# Designing a minibinder for a Sphingobacteriaceae helix-turn-helix protein

Target sequence: MDRNIELKVKNVVNNIKRVRKYRNYTQQYVAAKLSISQNTYSKIELGITGLTLECLFQIAVVLDVKVDWLLTIERPTGKDMDSHATLHLIM

Starting binder: SEEEAEDAEVEAALAKQGGGELLIIMFLIKIVRGMDETGEDEVSDAAVDKAAKKFPHIDRKMLRKALRHTHRLYKRSNAITDKRGAQ

The predicted pose of the binder on its target:
């Protein structure tokens, strides 16, 4: 896999993780909403299992964010997710 | 339905991309977002042209199907999240 592609995948799965944590959702909770095992969901967040198009959109719906946020937003550490103003601008 | 069969065909084709499918997915969503911003309700030849330029190895008919599938998912997802944002 191209290193540039690997970095893009890592950015997407990190954004998924950031929003999940912001919502105070466990991996088990999200996995249940997606009708998959927690183990499978954990692999998605680690970037080990490829995302389908349908699964990506289902994740966005469960996390209550626009898919655009998950794909395009770059954040250095996630510190900027703390405020309502920042979340509002992102969503 | 015909749409369900088309959507399944697209997902199967994406799975065959050998690890590059996320890049394709990101570009499809980028095109569909542009369509949504301009109020386009159907996949235009111009949209397919953009995808074909980026992924010339993928059949044009398949790219149109993928864009339709992505557009349906995009509209459905946004409709759900927009309603929830009113809380």
């Amino acid at each position: 896999m191209d290193r540039n592609i690997e970095l893009k995948v890592k950015n997407v799965v990190n954004n998924i993780k950031r929003v999940r944590k912001y919502r105070n959702y466990t991996q088990q909770y999200v996995a249940a909403k997606l009708s998959i095992s927690q183990n499978t969901y954990s692999k998605i967040e680690l970037g080990i299992t490829g995302l389908t198009l349908e699964c990506l959109f289902q994740i966005a719906v469960v996390l209550d964010v626009k898919v655009d946020w998950l794909l395009t937003i770059e954040r250095p550490t996630g510190k900027d997710m703390d405020s309502h103003a920042t979340l509002h601008l992102i969503m | 339905s015909e749409e369900e069969a088309e959507d399944a065909e697209v997902e199967a084709a994406l799975a065959k991309q050998g690890g590059g499918e996320l890049l394709i997915i990101m570009f499809l969503i980028k095109i569909v977002r542009g369509m949504d911003e301009t109020g386009e309700d159907e996949v235009s030849d111009a949209a397919v042209d953009k995808a074909a330029k980026k992924f010339p190895h993928i059949d044009r008919k398949m790219l149109r199907k993928a864009l339709r599938h992505t557009h349906r998912l995009y509209k459905r997802s946004n409709a759900i999240t927009d309603k929830r944002g009113a809380q």

All structures and binding effects here are computed rather than measured, and could be mistaken.

## S77→W

Problem: Binder S77, in helix 4, rests against target F57. Before I order S77→W, tell me: does it hurt predicted binding?

Solution: Yes, it suffers badly. The tryptophan reaches target F57, A60, V61 and K66, but binder M26, N78 and T81 each lose a contact. The large ring probably crowds a spot suited to a small side chain. The starting binder remains the baseline.

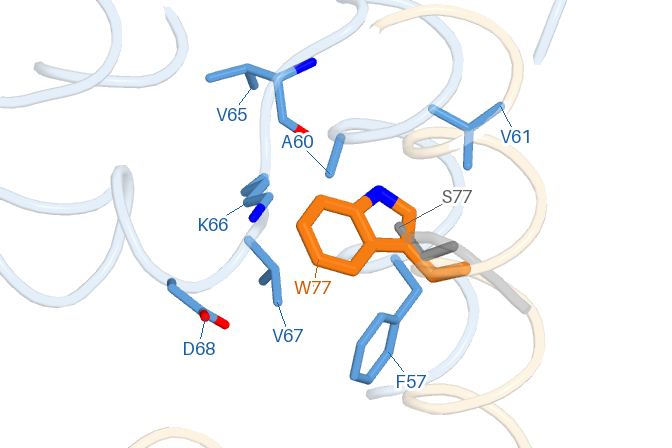
S77→W near target F57, A60, V61 and K66, with the old side chain gray, the new one orange and target residues blue. Only one of the repeated predictions is pictured each time, with dashes for its possible hydrogen bonds; only those that persist from model to model count as bonds in the text.

## L23→K and N78→K

Problem: Binder L23, in helix 2, grazes target K8, and N78 lies against target K66. Suppose both became lysine. What would happen to binding?

Solution: It is predicted to weaken, so the baseline stays. Binder K23 meets target M1, K78 finds no stable partner, and Y74 loses its hydrogen bond to target D68. Both changes put positive charge near a target lysine, so repulsion is plausible at either site.

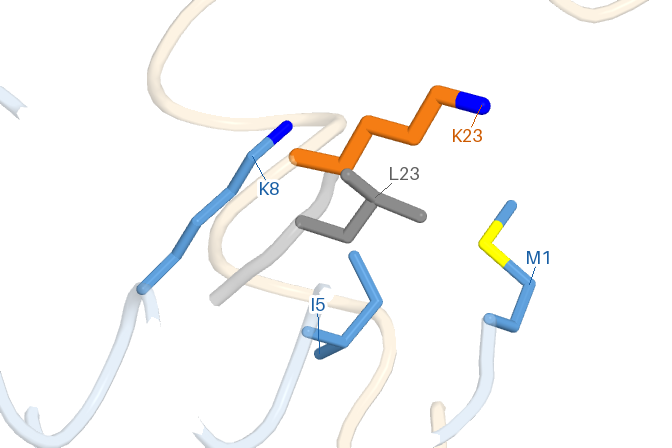
L23→K with target M1, I5 and K8.

## R33→P and L73→I

Problem: Binder R33, in helix 2, forms a salt bridge with target D68, while L73, in helix 4, covers target L53, E54 and F57. What affinity change is expected from R33→P with L73→I?

Solution: A large predicted decrease, and neither change is kept. The salt bridge disappears, the isoleucine misses target E54, and binder E11 and L14 let go of target L53. Proline may disrupt helix 2, and isoleucine's branch near the backbone may fit poorly.

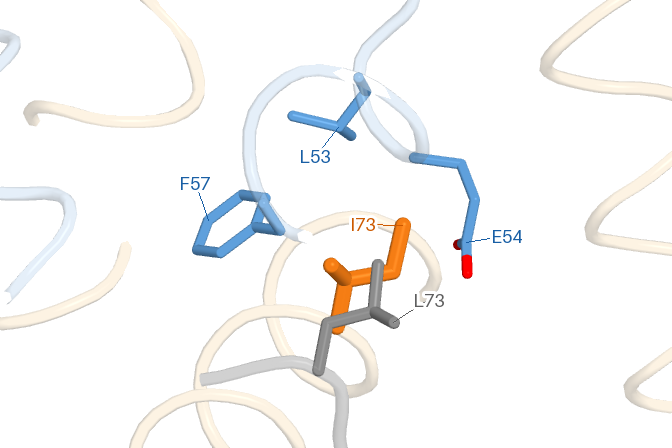
L73→I with target L53, E54 and F57.

## L22→G and R84→F

Problem: Binder L22, in helix 2, sits against target V9 and V12. Binder R84, in helix 4, hydrogen-bonds to the backbone of target V61 and touches D64. Say whether L22→G with R84→F raises binding.

Solution: It doesn't; predicted binding falls sharply, and the baseline stands. Glycine only brushes target V9, and phenylalanine makes no lasting contact. Uncovering the two valines probably costs hydrophobic burial, though the lost arginine contacts may also matter.

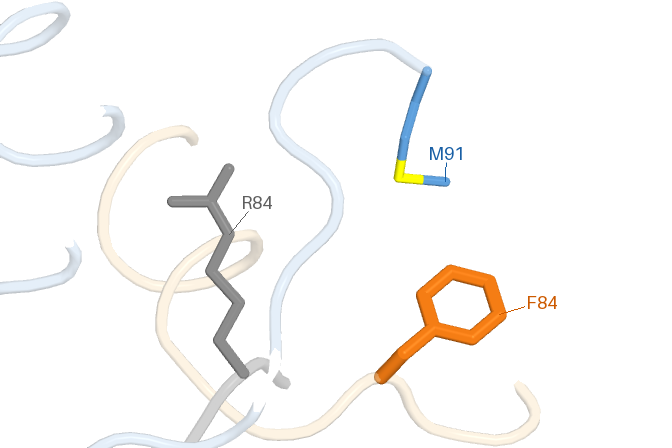
R84→F with target M91, the old binder overlaid on the new pose.

## E11→V and Y74→S

Problem: Binder E11, in helix 1, hydrogen-bonds to the backbone of target L53 and E54, despite sharing E54's charge. Binder Y74, in helix 4, lies on target F57, V67 and D68 and hydrogen-bonds to D68. Before I order E11→V with Y74→S, do they hurt?

Solution: Yes, modelled binding suffers, and both are dropped. Valine keeps only target L53, and serine only F57. Removing the like charge apparently cannot make up for the lost hydrogen bonds and aromatic surface.

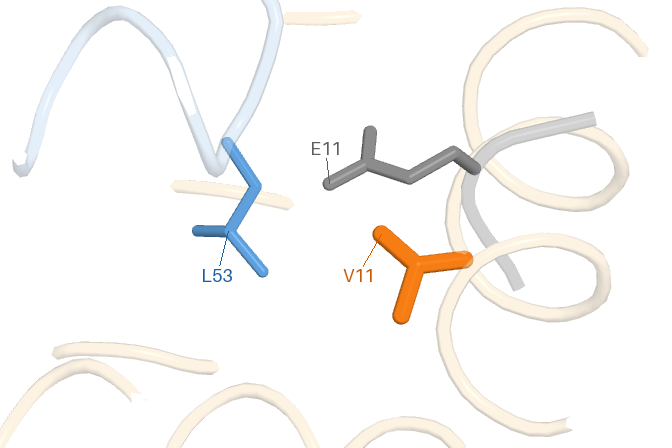
E11→V with target L53, the old binder overlaid on the new pose.

## Y74→L and D82→N

Problem: Binder Y74 spans target F57, V67 and D68, and nearby D82 forms a salt bridge with target K66. Suppose Y74→L and D82→N were introduced. How would binding respond?

Solution: It is expected to weaken, leaving the baseline in place. Leucine touches only target F57, asparagine has no regular partner, and binder N78 and T81 lose their contacts too. Like serine, leucine lacks tyrosine's reach, which may explain both mutants, but the missing salt bridge could contribute here.

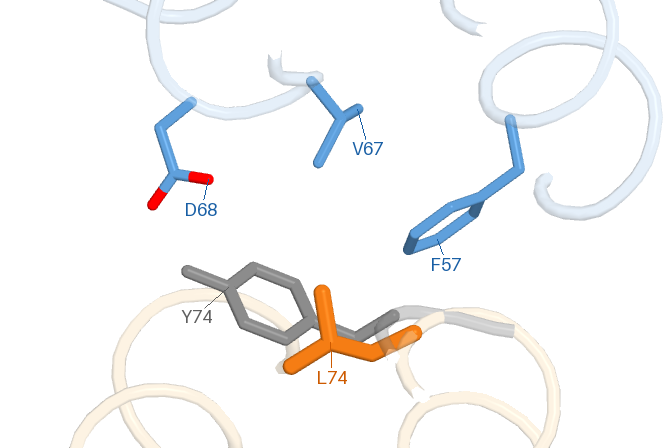
Y74→L with target F57, V67 and D68.

## E21→Q

Problem: Binder E21, in helix 2, just skims target G50 and L51. What is the expected affinity change for E21→Q?

Solution: A predicted increase, and this mutant becomes the baseline. Glutamine lightly touches target L51, T52 and L53. Binder I25 gains target T52, while E11 loses L53. These small shifts do not clearly explain the gain; a neutral amide may be easier than a carboxylate to shield from water beside this loop.

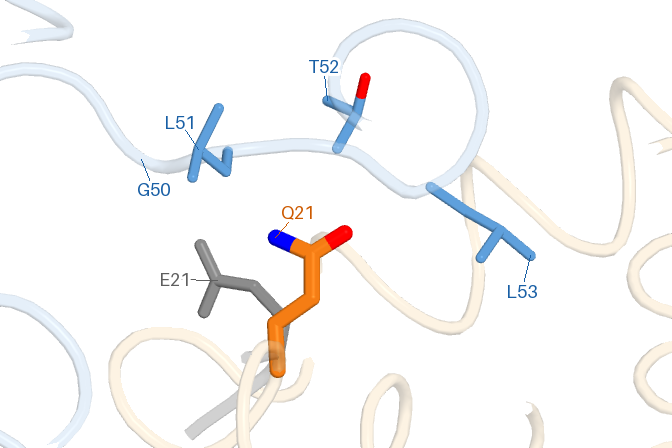
E21→Q with target G50, L51, T52 and L53.

## Q21→E and L73→V

Problem: Binder Q21 skims target L51, T52 and L53, and L73 covers target L53, E54 and F57. Say whether Q21→E with L73→V raises binding.

Solution: It doesn't; the prediction is far weaker, so Q21 and L73 stay. Glutamate returns to target G50 and L51, and valine holds only F57. Binder Y74 slips off target V67, although R76 gains a salt bridge to target E54. Undoing the earlier gain presumably accounts for some loss, and valine's short reach may add to it.

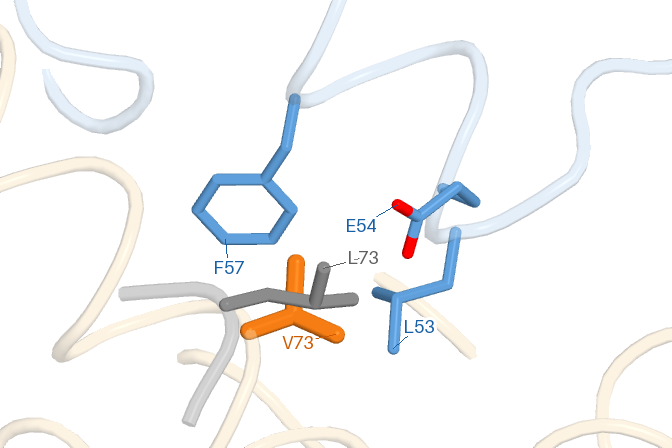
L73→V with target L53, E54 and F57.

## G20→Q and I29→L

Problem: In helix 2, binder G20 has no consistent target contact, while I29 nestles against target F57, V67 and L71. Before I order G20→Q with I29→L, is there a cost?

Solution: Yes, predicted binding drops, and the baseline is unchanged. Glutamine grazes target I5, leucine keeps the same partners, and binder L23 loses target K8. The contacts explain little. Leucine's shape may fit less well, or the start of the helix may prefer glycine.

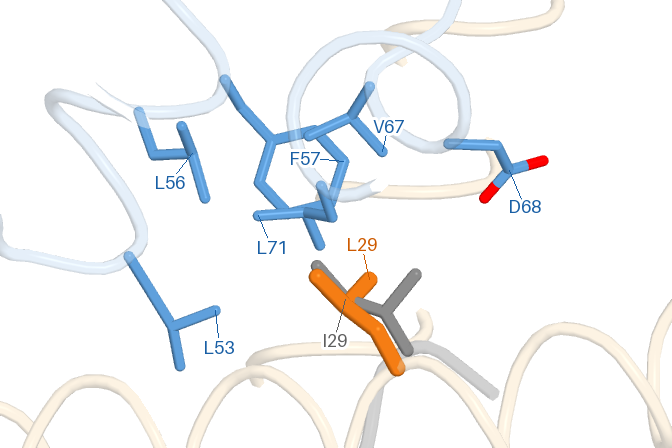
I29→L with target F57, V67, L71 and their neighbours.

## H69→F and R84→E

Problem: Binder H69, in helix 4, touches target L53 and E54. In this baseline, binder R84 bonds to the backbone of target V61 and forms a salt bridge with D64. Suppose H69→F and R84→E were introduced. What would happen?

Solution: Probably little change in computed binding, and neither is adopted. Phenylalanine keeps only target L53, and glutamate puts a like charge beside D64. The arginine's bonds seem dispensable, perhaps because water competes for them, unless the phenylalanine offsets their loss.

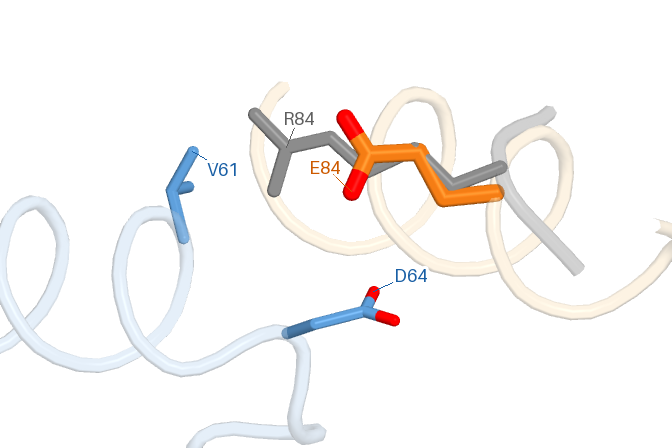
R84→E with target V61 and D64.

## G19→N and L73→M

Problem: Binder G19, in the loop before helix 2, brushes target M1 and I5, and L73 covers target L53, E54 and F57. What affinity change is expected from G19→N with L73→M?

Solution: None to speak of in the prediction, so the baseline holds. Asparagine settles against target M1, and methionine retains all of leucine's partners. Unlike isoleucine and valine, it still reaches E54, suggesting that this site needs length without a branch next to the backbone.

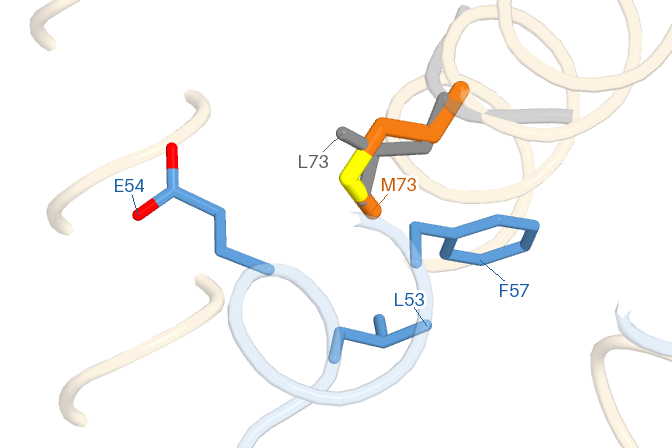
L73→M with target L53, E54 and F57.

## I25→F and R84→P

Problem: Binder I25, in helix 2, lies against target T52 and L53, and R84 engages target V61 and D64. Say whether I25→F with R84→P raises binding.

Solution: It doesn't; it lowers predicted binding, and both are discarded. Phenylalanine adds target L51, but proline loses hold of the target, and binder H69 leaves target L53. The ring may crowd that area, or proline may distort the end of helix 4.

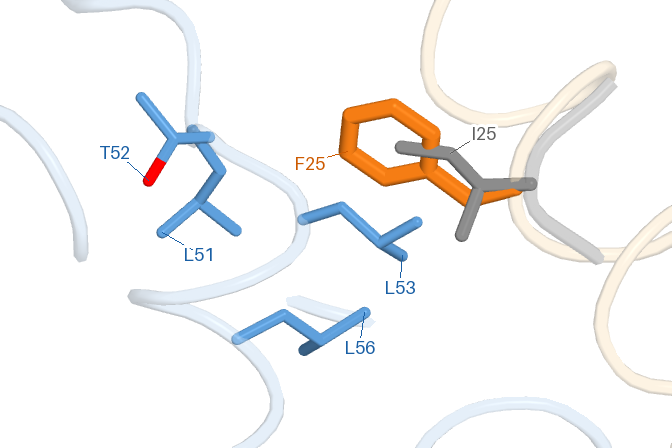
I25→F with target L51, T52, L53 and L56.

## G19→M and I80→L

Problem: Binder G19 sits lightly by target M1 and I5, and I80, in helix 4, touches target V61. Before I order G19→M with I80→L, do they hurt?

Solution: No, the predicted effect is essentially neutral, and the baseline stays. Methionine leans on target I5, and leucine keeps V61. The loop seems to have room for a side chain without profiting from it, and either leucine or isoleucine appears able to cover the valine.

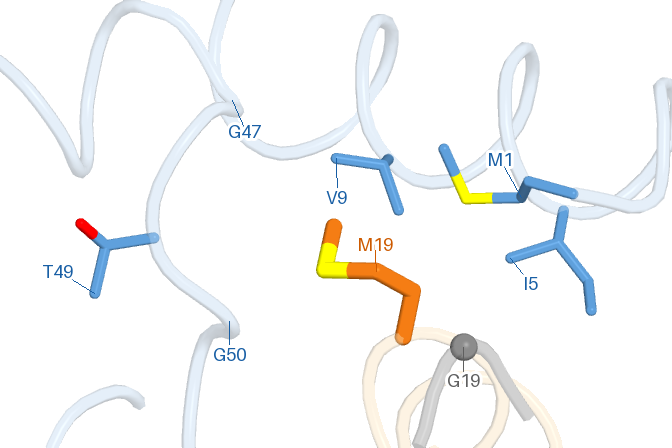
G19→M with target M1, I5, V9 and nearby residues.

## R33→H and R84→H

Problem: Binder R33 and R84 form salt bridges with target D68 and D64, respectively. Suppose both became histidine. What would binding do?

Solution: It is predicted to change little, so the arginines remain. Each histidine hydrogen-bonds to the corresponding aspartate, and binder F27 picks up target M91. A full positive charge appears unnecessary at either position.

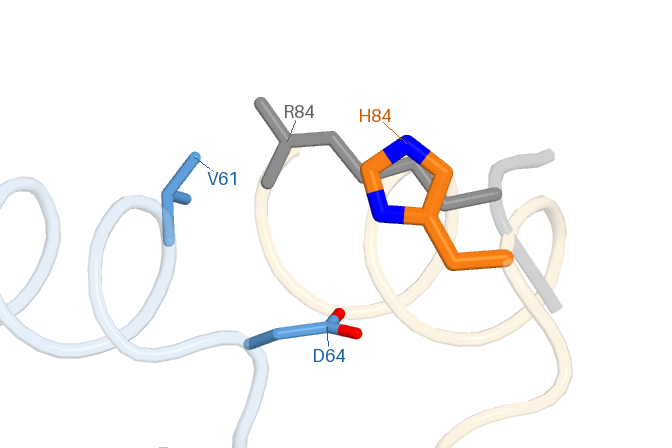
R84→H with target V61 and D64.

## L14→R

Problem: Binder L14, in helix 1, rests on target L53. What is the expected affinity change for L14→R?

Solution: A predicted decrease, so leucine stays. Arginine makes no stable target contact, and binder E11 loses its hold on target E54, although H69 gains a hydrogen bond there. A charged side chain probably makes a poor cover for the hydrophobic L53.

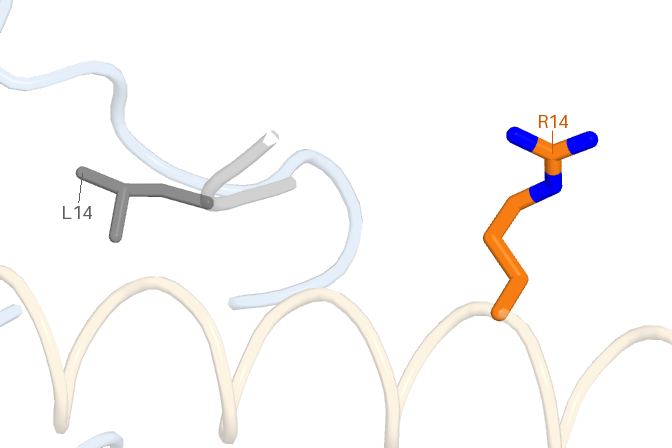
L14→R, the old binder overlaid on the new pose, with no target residue near enough to draw.

## H69→N

Problem: Binder H69 touches target L53 and E54. Say whether H69→N raises binding.

Solution: It doesn't; modelled binding is flat, and histidine is retained. Asparagine keeps only target L53, while binder E11 gains contact with that leucine and L14 loses it. Phenylalanine also left E54 without an evident penalty, so this position seems permissive.

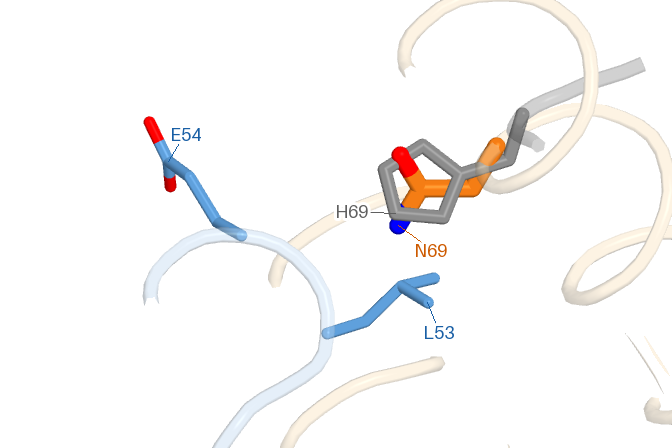
H69→N with target L53 and E54.

## N78→S and R84→P

Problem: Binder N78 now only grazes target K66, while R84 engages target V61 and D64. Before I order N78→S with R84→P, will binding suffer?

Solution: Yes, according to the prediction, and the baseline carries on. Neither new residue keeps a target contact. Both mutants with proline at 84 lose ground, unlike those with glutamate or histidine, hinting that helix shape matters more than charge. Proline is never tested alone, however.

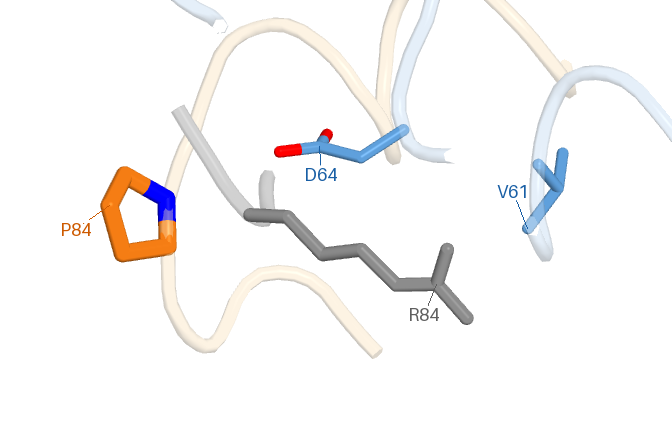
R84→P with target V61 and D64.

## Q21→S and T81→V

Problem: Binder Q21 skims target L51, T52 and L53, and T81, in helix 4, now touches only target K66. Suppose Q21→S and T81→V were introduced. What would happen?

Solution: Probably little change in predicted binding, and the baseline stands. Serine just brushes target L51, while valine spreads across target D64, V65 and K66. Both changes may be neutral, or a gain from one may cancel a loss from the other.

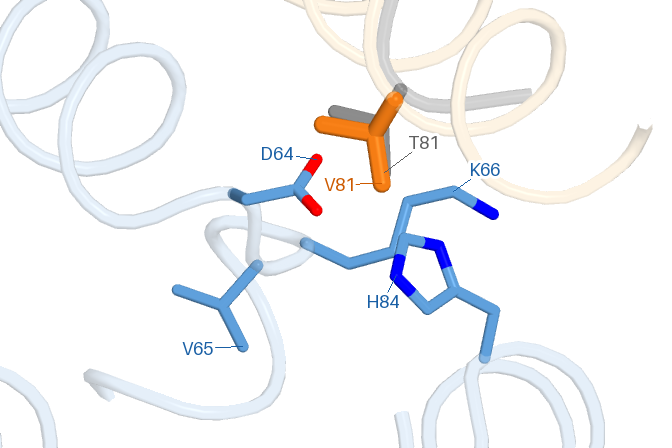
T81→V with target D64, V65, K66 and H84.

## I29→V and T81→V

Problem: Binder I29 meets target F57, V67 and L71, and T81 meets target K66. What affinity change is expected from I29→V with T81→V?

Solution: A predicted increase, and both changes enter the baseline. Binder V29 keeps target F57 and L71 but gives up V67, while V81 again spans target D64, V65 and K66. Binder T70 gains target F57, and M26 leaves target L71. A smaller residue at 29 may let the helices settle, and a methyl replacing a hydroxyl at 81 may pack better, but neither is tested alone.

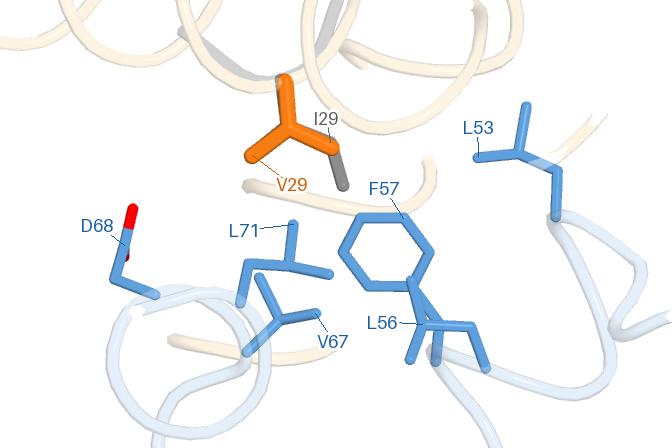
I29→V with target F57, V67, L71 and their neighbours.

## The resulting design

The best design carries E21→Q, I29→V and T81→V. It is predicted to bind better than the starting binder, with a confidently modelled interface.

Final binder: SEEEAEDAEVEAALAKQGGGQLLIIMFLVKIVRGMDETGEDEVSDAAVDKAAKKFPHIDRKMLRKALRHTHRLYKRSNAIVDKRGAQ

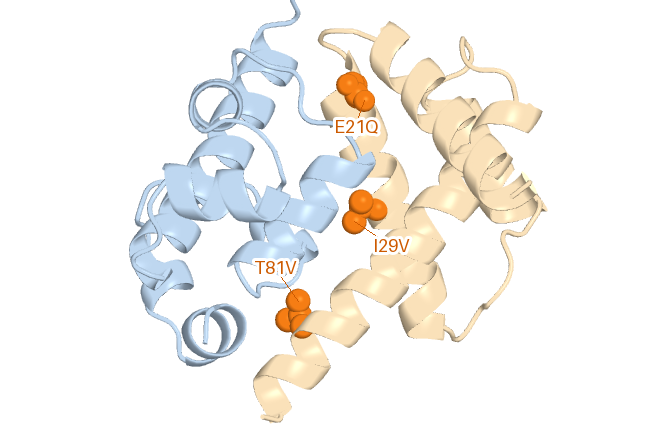
The final complex, with the target pale blue, the binder pale orange and side chains that differ from the start as orange spheres.

## What this target wants

The predictions favor close hydrophobic cover of target L53 and F57, mainly from binder helices 2 and 4. On the binder, that means leucine at 14, isoleucine at 25, leucine or methionine at 73, and small serine at 77. They also favor L22 against target V9 and V12, and Y74 reaching from target F57 to D68. Of these preferences, only those at 14 and 77 rest on single changes.

Around that core, the models prefer neutral glutamine at binder 21 and valines at 29 and 81 together. The best design also retains E11's hydrogen bond to the backbone of target E54, and D82's salt bridge to target K66. Binder positions 19, 69 and 80 accept the substitutions tried, and 33 and 84 accept histidine.

The predictions argue against tryptophan at binder 77, arginine at 14 and a return to glutamate at 21. Less certainly, because the changes come in pairs, they discourage isoleucine or valine at 73, smaller residues at 22 or 74, proline within the helices, and added lysines facing the target's own.